# Mutating an antibody Fv against an OsmC family peroxiredoxin

The target is an OsmC family peroxiredoxin from an Acidobacteriota bacterium.

Target sequence: MDDEQGNSGAKPIELALLALGGCTGFDVITILRKMRQPVVGYDIELHAQQRSEPPRVFTHVTIKHKLSGRIKPEALEKAIHLSETRYCSVSAMIAKTAKIETTFEIIPETEAAGE

Starting Fv, numbered sequentially along each chain: VH: QVQLQESGPGLVKPSETLSLTCTVSGGSISDQYIRWGWIRQPPGKGLEWIGSIYDDGSTYYNPSLKSRVTISVDTSKNQFSLKMNSMTAADTAVYYCARIERGRRGGEYLAFAIQFAYWGQGTLVTVSS VL: QSALTQPPSVSGAPGQRVAISCTGSSANLDGYRKAHWYQQLPRTAPKLLIYGADKRASGVPDRFSGSQSGTSASLVITGLQPEDEADYFCQSFDYDNDAYVFGTGTKVTVL

The two are predicted to dock like this:
Amino acid sequence: MDDEQGNSGAKPIELALLALGGCTGFDVITILRKMRQPVVGYDIELHAQQRSEPPRVFTHVTIKHKLSGRIKPEALEKAIHLSETRYCSVSAMIAKTAKIETTFEIIPETEAAGE
Amino acid sequence: QVQLQESGPGLVKPSETLSLTCTVSGGSISDQYIRWGWIRQPPGKGLEWIGSIYDDGSTYYNPSLKSRVTISVDTSKNQFSLKMNSMTAADTAVYYCARIERGRRGGEYLAFAIQFAYWGQGTLVTVSS
Amino acid sequence: QSALTQPPSVSGAPGQRVAISCTGSSANLDGYRKAHWYQQLPRTAPKLLIYGADKRASGVPDRFSGSQSGTSASLVITGLQPEDEADYFCQSFDYDNDAYVFGTGTKVTVL
Repeated sequence: MDDEQGNSGAKPIELALLALGGCTGFDVITILRKMRQPVVGYDIELHAQQRSEPPRVFTHVTIKHKLSGRIKPEALEKAIHLSETRYCSVSAMIAKTAKIETTFEIIPETEAAGE
Repeated sequence: QVQLQESGPGLVKPSETLSLTCTVSGGSISDQYIRWGWIRQPPGKGLEWIGSIYDDGSTYYNPSLKSRVTISVDTSKNQFSLKMNSMTAADTAVYYCARIERGRRGGEYLAFAIQFAYWGQGTLVTVSS
Repeated sequence: QSALTQPPSVSGAPGQRVAISCTGSSANLDGYRKAHWYQQLPRTAPKLLIYGADKRASGVPDRFSGSQSGTSASLVITGLQPEDEADYFCQSFDYDNDAYVFGTGTKVTVL
């Protein structure tokens, strides 16, 4: 087990970053739909910096929410706020040791993707 | 640069409706990320957000001013307006219009970085018999 | 509703450093919710000074700086100048009440 972890598989810390993306991404899409926002597409990008010395915890995390549809920016921010402060345990845990910066981009018209 | 100018009466009688208009120049009112807002400041006191509107007519109001406020937009005139019913002496204030923006980094918007980027000069509205 | 609390006044001599605090709650000011700062010169409209806790608006001198930790934000003016005599307001968004909120305001006096 130890041999393969060092050479070929995703590192455990990378799974923590994916868990953050899954956790907050699920919250945000769920909340936006409850707010009747017409989400056409949704991608989330995460990037993290780690301490150079062990234990190599995250020190900085950026979260970018990329949405398409006629979504009000306030609705998106409300959804992000609720996820980060109320629902996402992973975000709350990571925020204790890392600075999190959250951004977004909304593309209002792209219903015709794939044509 | 974007400039905002308030217009309307400076004197309103108690119980009557205040009606103000903000004219935007140097830029278009139509923008999906920009809200257009009204703020007031009683003489010698702090600032209070009244409400805001998007170019599509979607409105957001300060809950404390409960339904006596109506904000509207006329994109063909590059204007937005405030009506406030049932004015009292406590409503005497300088009224500002403003452009509400979000902080940006390149093509991305910073979450939770909503600021009143440009303000009109303000117009004093006195509520008096 | 809930307000951002600021000291009513601070003062300093020309060239000195002054700091203005802005204290809120987890609903309107925390590691995610950033404060913004406005300068209001006498009988003029407010002007955006600092946004996103620590970013200067265009044309603002670098002697103005902002910072934020937890539910508290701070505006610092170094090299205080006579033209800095003004009222200063912080601002955020209150997510419990869905409202933009301004601080109580601080008058800076240059001695």

Nothing here is measured in a lab; all structures and outcomes are computed predictions.

## 1. VH arginine 105 to leucine and alanine 111 to glycine

When you put VH arginine 105 to leucine and alanine 111 to glycine into the binder, predicted affinity falls sharply. The mutant has no reliable pose. In the parent sequence, these CDR-H3 residues hold a target strand: Arg105 forms a salt bridge with Glu101, while Ala111 pairs its backbone with Thr102 and packs against Thr102 and Phe104. Lost charge or a looser backbone could be responsible.

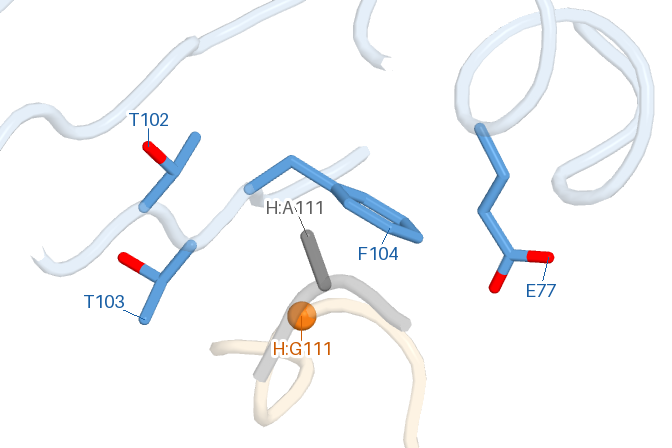
VH alanine 111 to glycine near target Glu77, Thr102, Thr103 and Phe104, with the old side chain gray, the new orange and target residues blue. The close-ups each come from a single predicted structure, whose polar contacts are dashed; the text follows the consensus of the predictions, so the two can differ.

## 2. VH aspartate 56 to serine

Carrying VH aspartate 56 to serine, the modelled complex appears as stable as the parent's. In CDR-H2, Asp56 forms a salt bridge with target Lys72, whereas serine makes no lasting contact. VH Arg35 also lets go of target Glu74, but new contacts, including VH Gln32 against target Pro73, may compensate. The parent sequence stays.

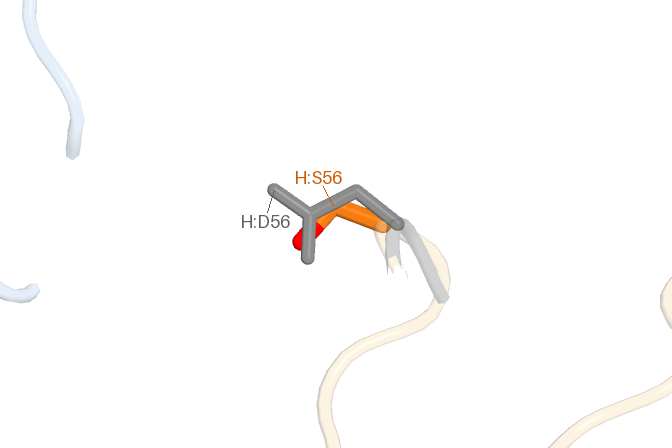
VH aspartate 56 to serine, with the old binder overlaid on the new pose and no target residue near enough to draw.

## 3. VL arginine 33 to tyrosine and tyrosine 100 to asparagine

Let's talk about VL arginine 33 to tyrosine with tyrosine 100 to asparagine. The pair is predicted to hurt binding badly, and no dependable pose emerges. Arg33 in CDR-L1 normally hydrogen-bonds to and rests against target His81. Tyr100 in CDR-L3 has no persistent target contact but might support the neighbouring loops, so either mutation could be the cause.

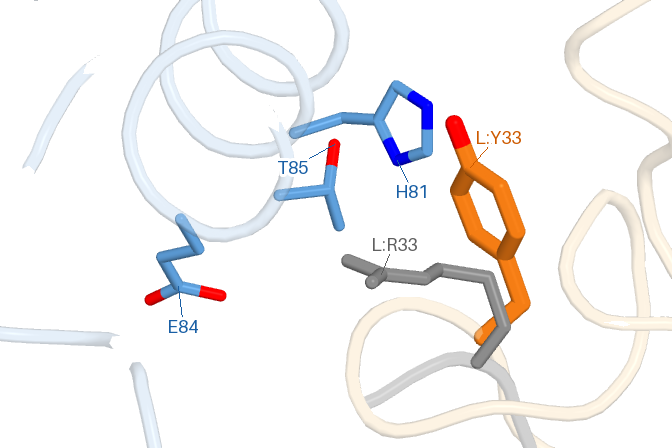
VL arginine 33 to tyrosine, overlaid on the parent's pose near target His81, Glu84 and Thr85.

## 4. VL aspartate 30 to serine

For the VL aspartate 30 to serine mutant, we'd expect binding on par with the parent's. Asp30 in CDR-L1 only grazes target Thr85, and serine makes no regular contact, so there seems little to lose. Aspartate is retained.

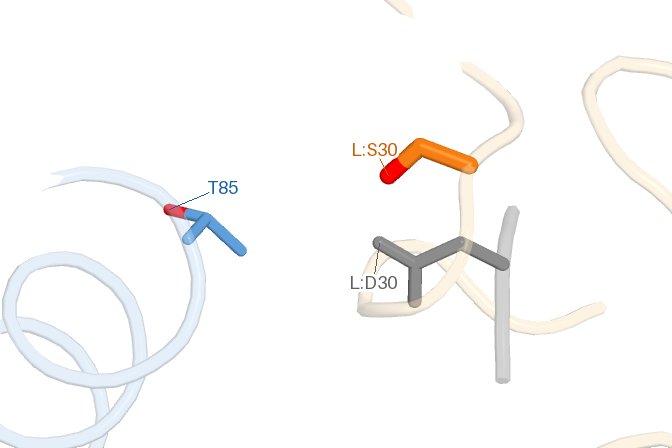
VL aspartate 30 to serine near target Thr85.

## 5. VH arginine 35 to tyrosine

When you put VH arginine 35 to tyrosine into the binder, predicted affinity rises. This CDR-H1 position faces Glu74 on a target helix, and tyrosine replaces arginine's salt bridge and packing with a hydrogen bond. A more rigid side chain may present its donor at less cost in flexibility.

Elsewhere, VH Arg105 gains packing against target Thr103. The improvement comes even though VH Tyr33 loses its hydrogen bond to the target Ile106 backbone, and VH Asp55 and Asp56 now sit near the like-charged Glu74. This mutant becomes the parent sequence.

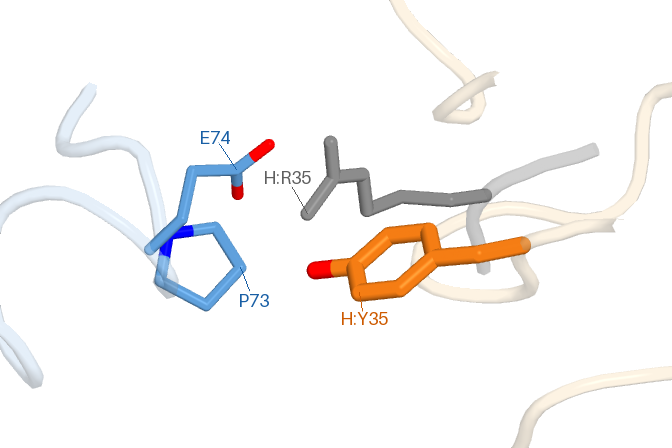
VH arginine 35 to tyrosine near target Pro73 and Glu74.

## 6. VL tyrosine 95 to phenylalanine

Carrying VL tyrosine 95 to phenylalanine, the modelled complex appears far less stable than the parent's. Tyr95 in CDR-L3 now hydrogen-bonds to target Glu77 and lies against His81. Phenylalanine keeps the ring contact but cannot make the bond, which suggests that the hydroxyl matters. A new salt bridge from VH Arg102 to target Glu74 does not make up the loss.

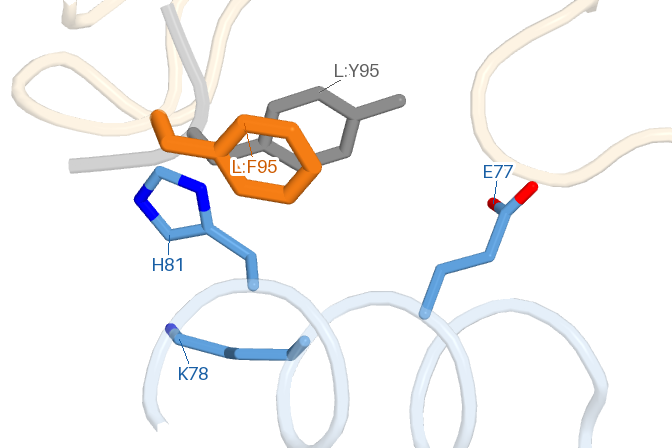
VL tyrosine 95 to phenylalanine near target Glu77, Lys78 and His81.

## 7. VH phenylalanine 112 to proline and isoleucine 114 to leucine

Let's talk about VH phenylalanine 112 to proline with isoleucine 114 to leucine. These CDR-H3 mutations are predicted to hurt binding severely, leaving the pose uncertain. Phe112 packs against target Glu77, Ile80 and His81, and its backbone hydrogen-bonds to Glu77, which Ile114 only brushes. Proline lacks both the aromatic ring and a backbone NH, making it the likelier cause, though it is not tested alone.

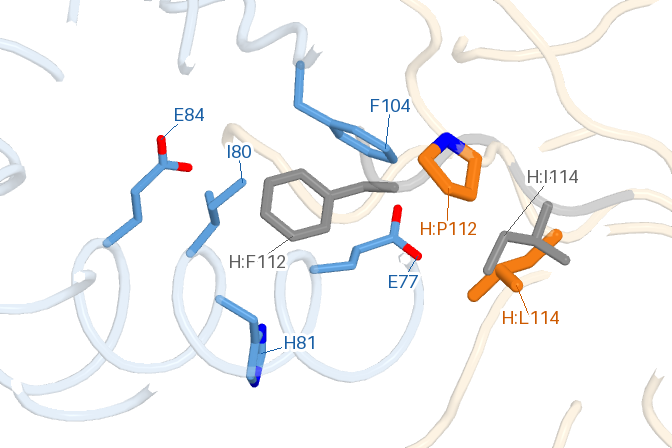
VH phenylalanine 112 to proline and isoleucine 114 to leucine, overlaid on the parent's pose near target Glu77, Ile80, His81, Glu84 and Phe104.

## 8. VH alanine 111 to aspartate and VL arginine 33 to asparagine

For the mutant with VH alanine 111 to aspartate and VL arginine 33 to asparagine, we'd expect much weaker binding than the parent's. It has no trustworthy pose. Aspartate brings bulk and charge to where Ala111 meets target Thr102 and Phe104, while asparagine may be too short to reach target His81 as Arg33 does. Their effects cannot be separated.

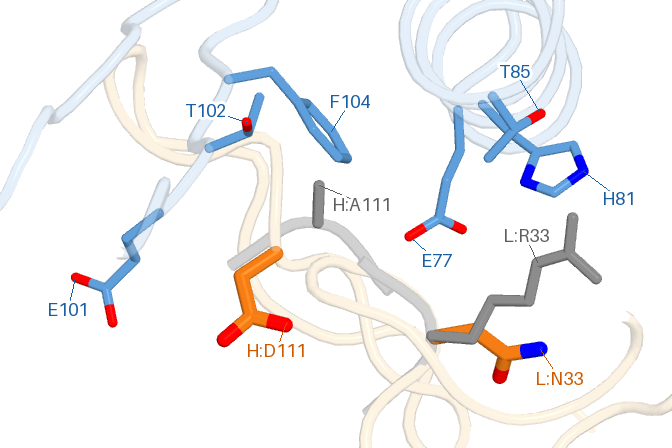
VH alanine 111 to aspartate and VL arginine 33 to asparagine, overlaid on the parent's pose near target Glu77, His81, Thr85, Glu101, Thr102 and Phe104.

## 9. VL tyrosine 95 to serine

When you put VL tyrosine 95 to serine into the binder, predicted affinity falls. Serine loses the hydrogen bond to target Glu77 and scarcely reaches His81. Together with the phenylalanine result, this suggests a need for a hydroxyl held at tyrosine's distance. Why serine costs less is unclear, although a new salt bridge from VL Asp54 to target Lys99 may help.

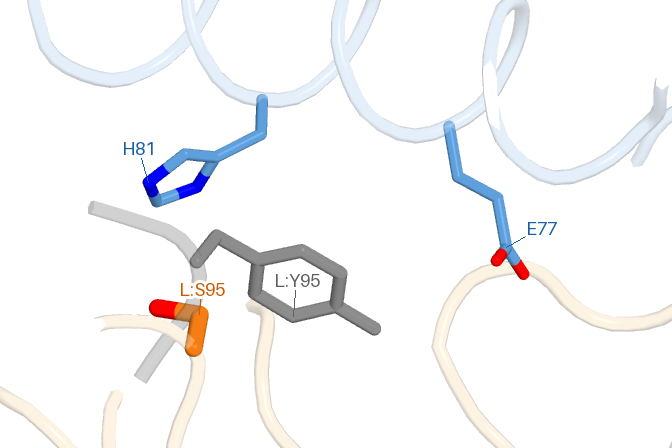
VL tyrosine 95 to serine near target Glu77 and His81.

## 10. VH leucine 110 to serine and alanine 111 to arginine

Carrying VH leucine 110 to serine and alanine 111 to arginine, the modelled complex appears much less stable than the parent's. No convincing pose is found. Serine removes the hydrophobic bulk that Leu110 lays against target Glu101, and arginine may crowd the space Ala111 occupies beside target Thr102 and Phe104. Either could disturb the backbone pairing.

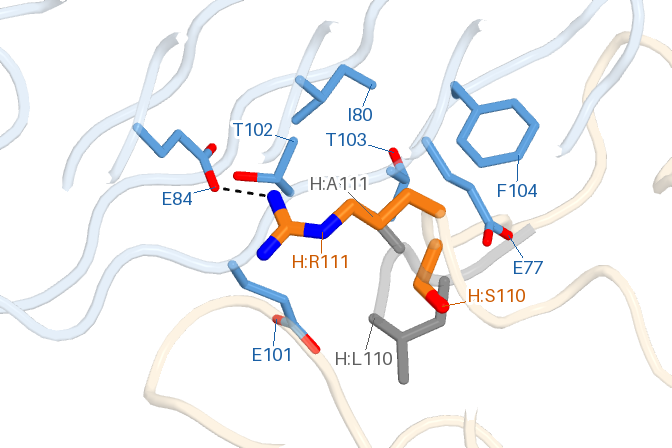
VH leucine 110 to serine and alanine 111 to arginine near target Glu77, Ile80, Glu84 and Glu101 through Phe104.

## 11. VH phenylalanine 112 to tyrosine

Let's talk about VH phenylalanine 112 to tyrosine. It is predicted to help binding. Tyrosine keeps the backbone hydrogen bond to target Glu77 and the packing against His81, but gives up packing against Glu77 and Ile80. It adds hydrogen bonds to target Glu84 and the His81 backbone, so the hydroxyl seems well suited to this polar helix face. VL Asp30 also gains a hydrogen bond to target His81. This mutant becomes the parent sequence.

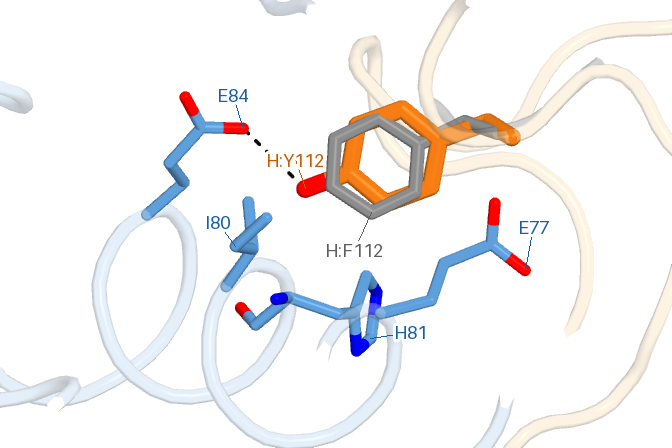
VH phenylalanine 112 to tyrosine near target Glu77, Ile80, His81 and Glu84.

## 12. VH aspartate 56 to serine

For VH aspartate 56 to serine in the current parent, we'd expect weaker binding. Serine removes a like charge near target Glu74 but also the salt bridge to Lys72. VH Arg102 and Arg105 lose packing against target Pro73 and Thr103, respectively. The same mutation was neutral in mutant 2, so the bridge's value seems to depend on the surrounding interface.

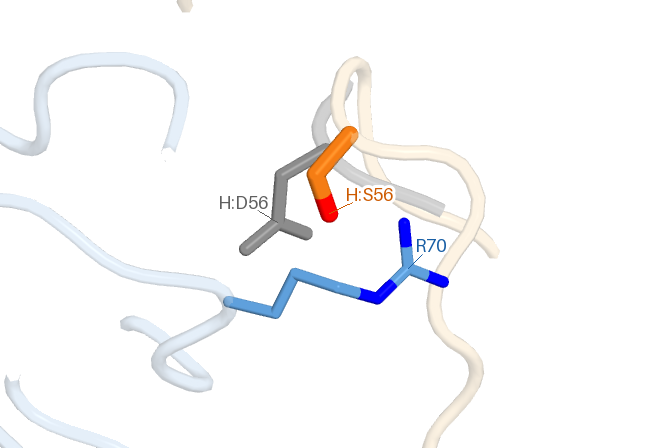
VH aspartate 56 to serine near target Arg70, with the old binder overlaid on the new pose.

## 13. VH leucine 110 to alanine

When you put VH leucine 110 to alanine into the binder, predicted affinity drops steeply. The mutant cannot be placed with confidence. Leu110 packs against target Glu101 and sits between VH Tyr109 and Ala111, whose backbones pair with the target strand. A bulky side chain may be needed to cover the strand or steady the loop, which would also fit mutant 10.

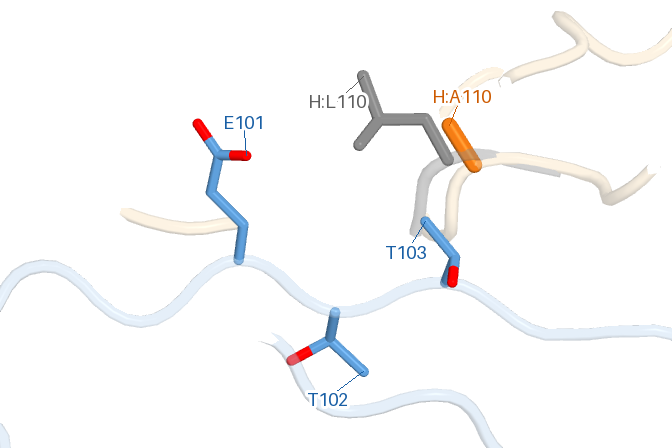
VH leucine 110 to alanine near target Glu101, Thr102 and Thr103.

## 14. VH tyrosine 112 to aspartate

Carrying VH tyrosine 112 to aspartate, the modelled complex appears far less stable than the parent's. Its pose is unresolved. Aspartate removes the ring that rests on target His81 and the hydroxyl within reach of Glu84. It probably also meets repulsion from target Glu77 and Glu84.

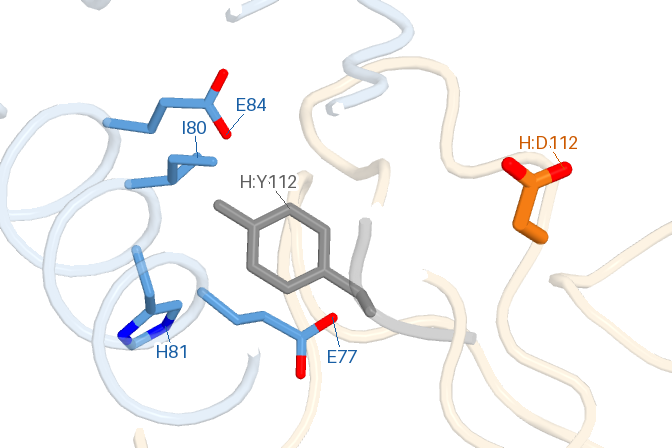
VH tyrosine 112 to aspartate, overlaid on the parent's pose near target Glu77, Ile80, His81 and Glu84.

## 15. VH leucine 110 to tyrosine and VL leucine 29 to proline

Let's talk about VH leucine 110 to tyrosine with VL leucine 29 to proline. Together they are predicted to help binding. Tyr110 spans target Glu101 and Thr103, where leucine covered only Glu101, while VH Arg105 loses its contacts with both.

VL position 29 makes no sustained target contact either way, but proline may reshape CDR-L1. In that loop, Arg33 gains a salt bridge to target Glu84, and Asp30 trades its hydrogen bond to target His81 for packing against Thr85. Neither mutation can be credited alone, and both enter the parent sequence.

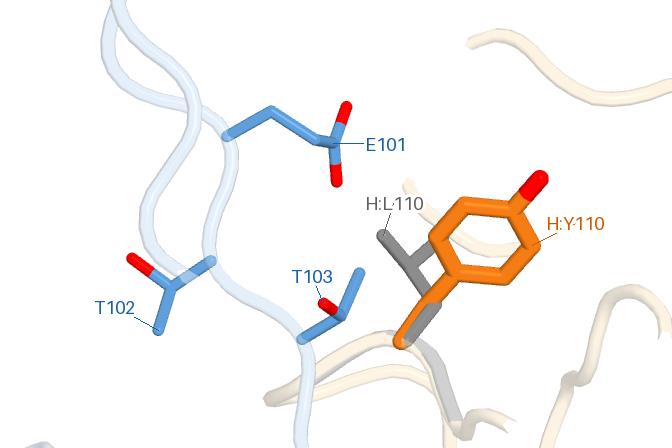
VH leucine 110 to tyrosine near target Glu101, Thr102 and Thr103.

## 16. VH alanine 111 to glycine

For the VH alanine 111 to glycine mutant, we'd expect binding far weaker than the parent's. No credible pose remains. Glycine could still pair its backbone with target Thr102, but it lacks alanine's methyl group for packing and makes the loop more flexible. Since it is so damaging alone here, it may also account for mutant 1.

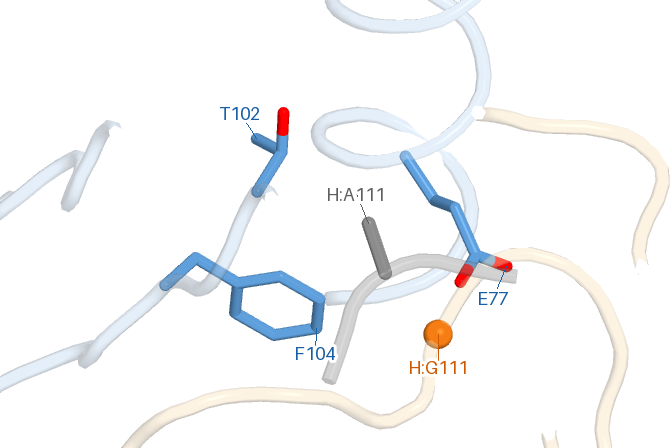
VH alanine 111 to glycine, overlaid on the parent's pose near target Glu77, Thr102 and Phe104.

## 17. VL tyrosine 32 to phenylalanine

When you put VL tyrosine 32 to phenylalanine into the binder, predicted affinity holds. This CDR-L1 tyrosine touched target Glu84 and Ile100 in the starting design, but now neither ring makes a consistent contact. New salt bridges from VL Asp30 and Asp96 to target Arg86 bring no evident gain, and the parent sequence stays.

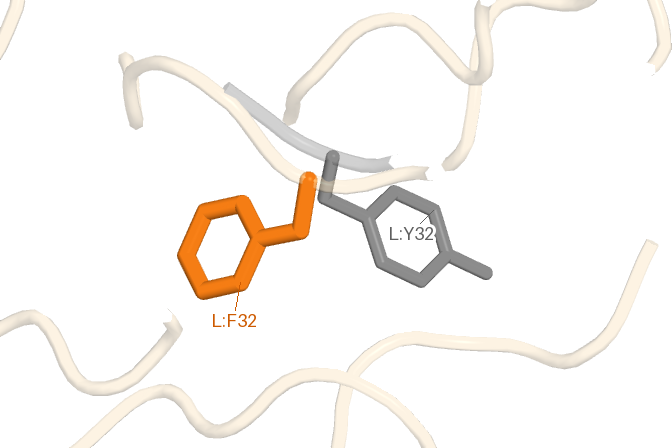
VL tyrosine 32 to phenylalanine, with no target residue near enough to draw.

## The best design

Mutant 15 is the best overall, with a confidently modelled interface and much stronger predicted binding than the start. It carries VH arginine 35, leucine 110 and phenylalanine 112 each to tyrosine, plus VL leucine 29 to proline.

Final Fv: VH: QVQLQESGPGLVKPSETLSLTCTVSGGSISDQYIYWGWIRQPPGKGLEWIGSIYDDGSTYYNPSLKSRVTISVDTSKNQFSLKMNSMTAADTAVYYCARIERGRRGGEYYAYAIQFAYWGQGTLVTVSS VL: QSALTQPPSVSGAPGQRVAISCTGSSANPDGYRKAHWYQQLPRTAPKLLIYGADKRASGVPDRFSGSQSGTSASLVITGLQPEDEADYFCQSFDYDNDAYVFGTGTKVTVL

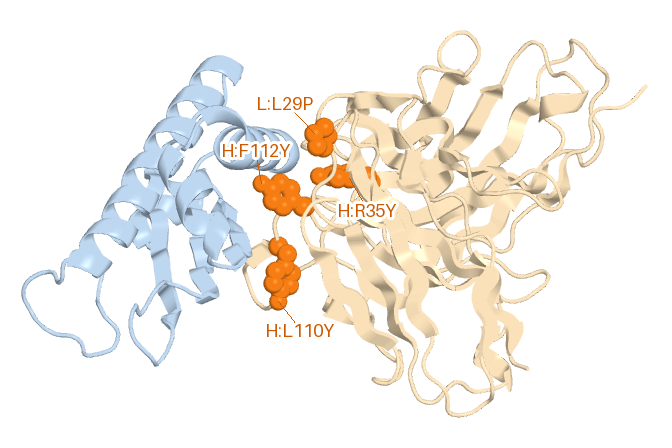
The whole final complex, with the target pale blue, the binder pale orange and side chains that differ from the start as orange spheres.

## What this target wants from a binder

The predictions favor a CDR-H3 that pairs with the target strand while reaching the adjacent helix. VH Tyr109 and Ala111 supply backbone hydrogen bonds to target Phe104 and Thr102. VH 110 appears to need bulk, either leucine or tyrosine. At VH 111, alanine fares best: glycine is damaging alone, and aspartate and arginine appear only in poorly performing pairs.

On the acidic helix face, the predictions favor tyrosines that hydrogen-bond to glutamates: VH Tyr35 to target Glu74, VL Tyr95 to Glu77 and VH Tyr112 to Glu84. The last two also pack against target His81.

Salt bridges accompany these contacts. VH Asp56, which pairs with target Lys72, is worth keeping in the improved background. VL Arg33, which pairs with target Glu84, is changed only in double mutants, both predicted to be far weaker. VH Arg102 and Glu108 pair with target Glu77 and Lys64 but are untested. VL 30 and 32 tolerate the mutations tried.

The predictions argue against shrinking VH 110, loosening or crowding VH 111, replacing the ring at VH 112 with aspartate or probably proline, and giving up the tyrosine at VL 95.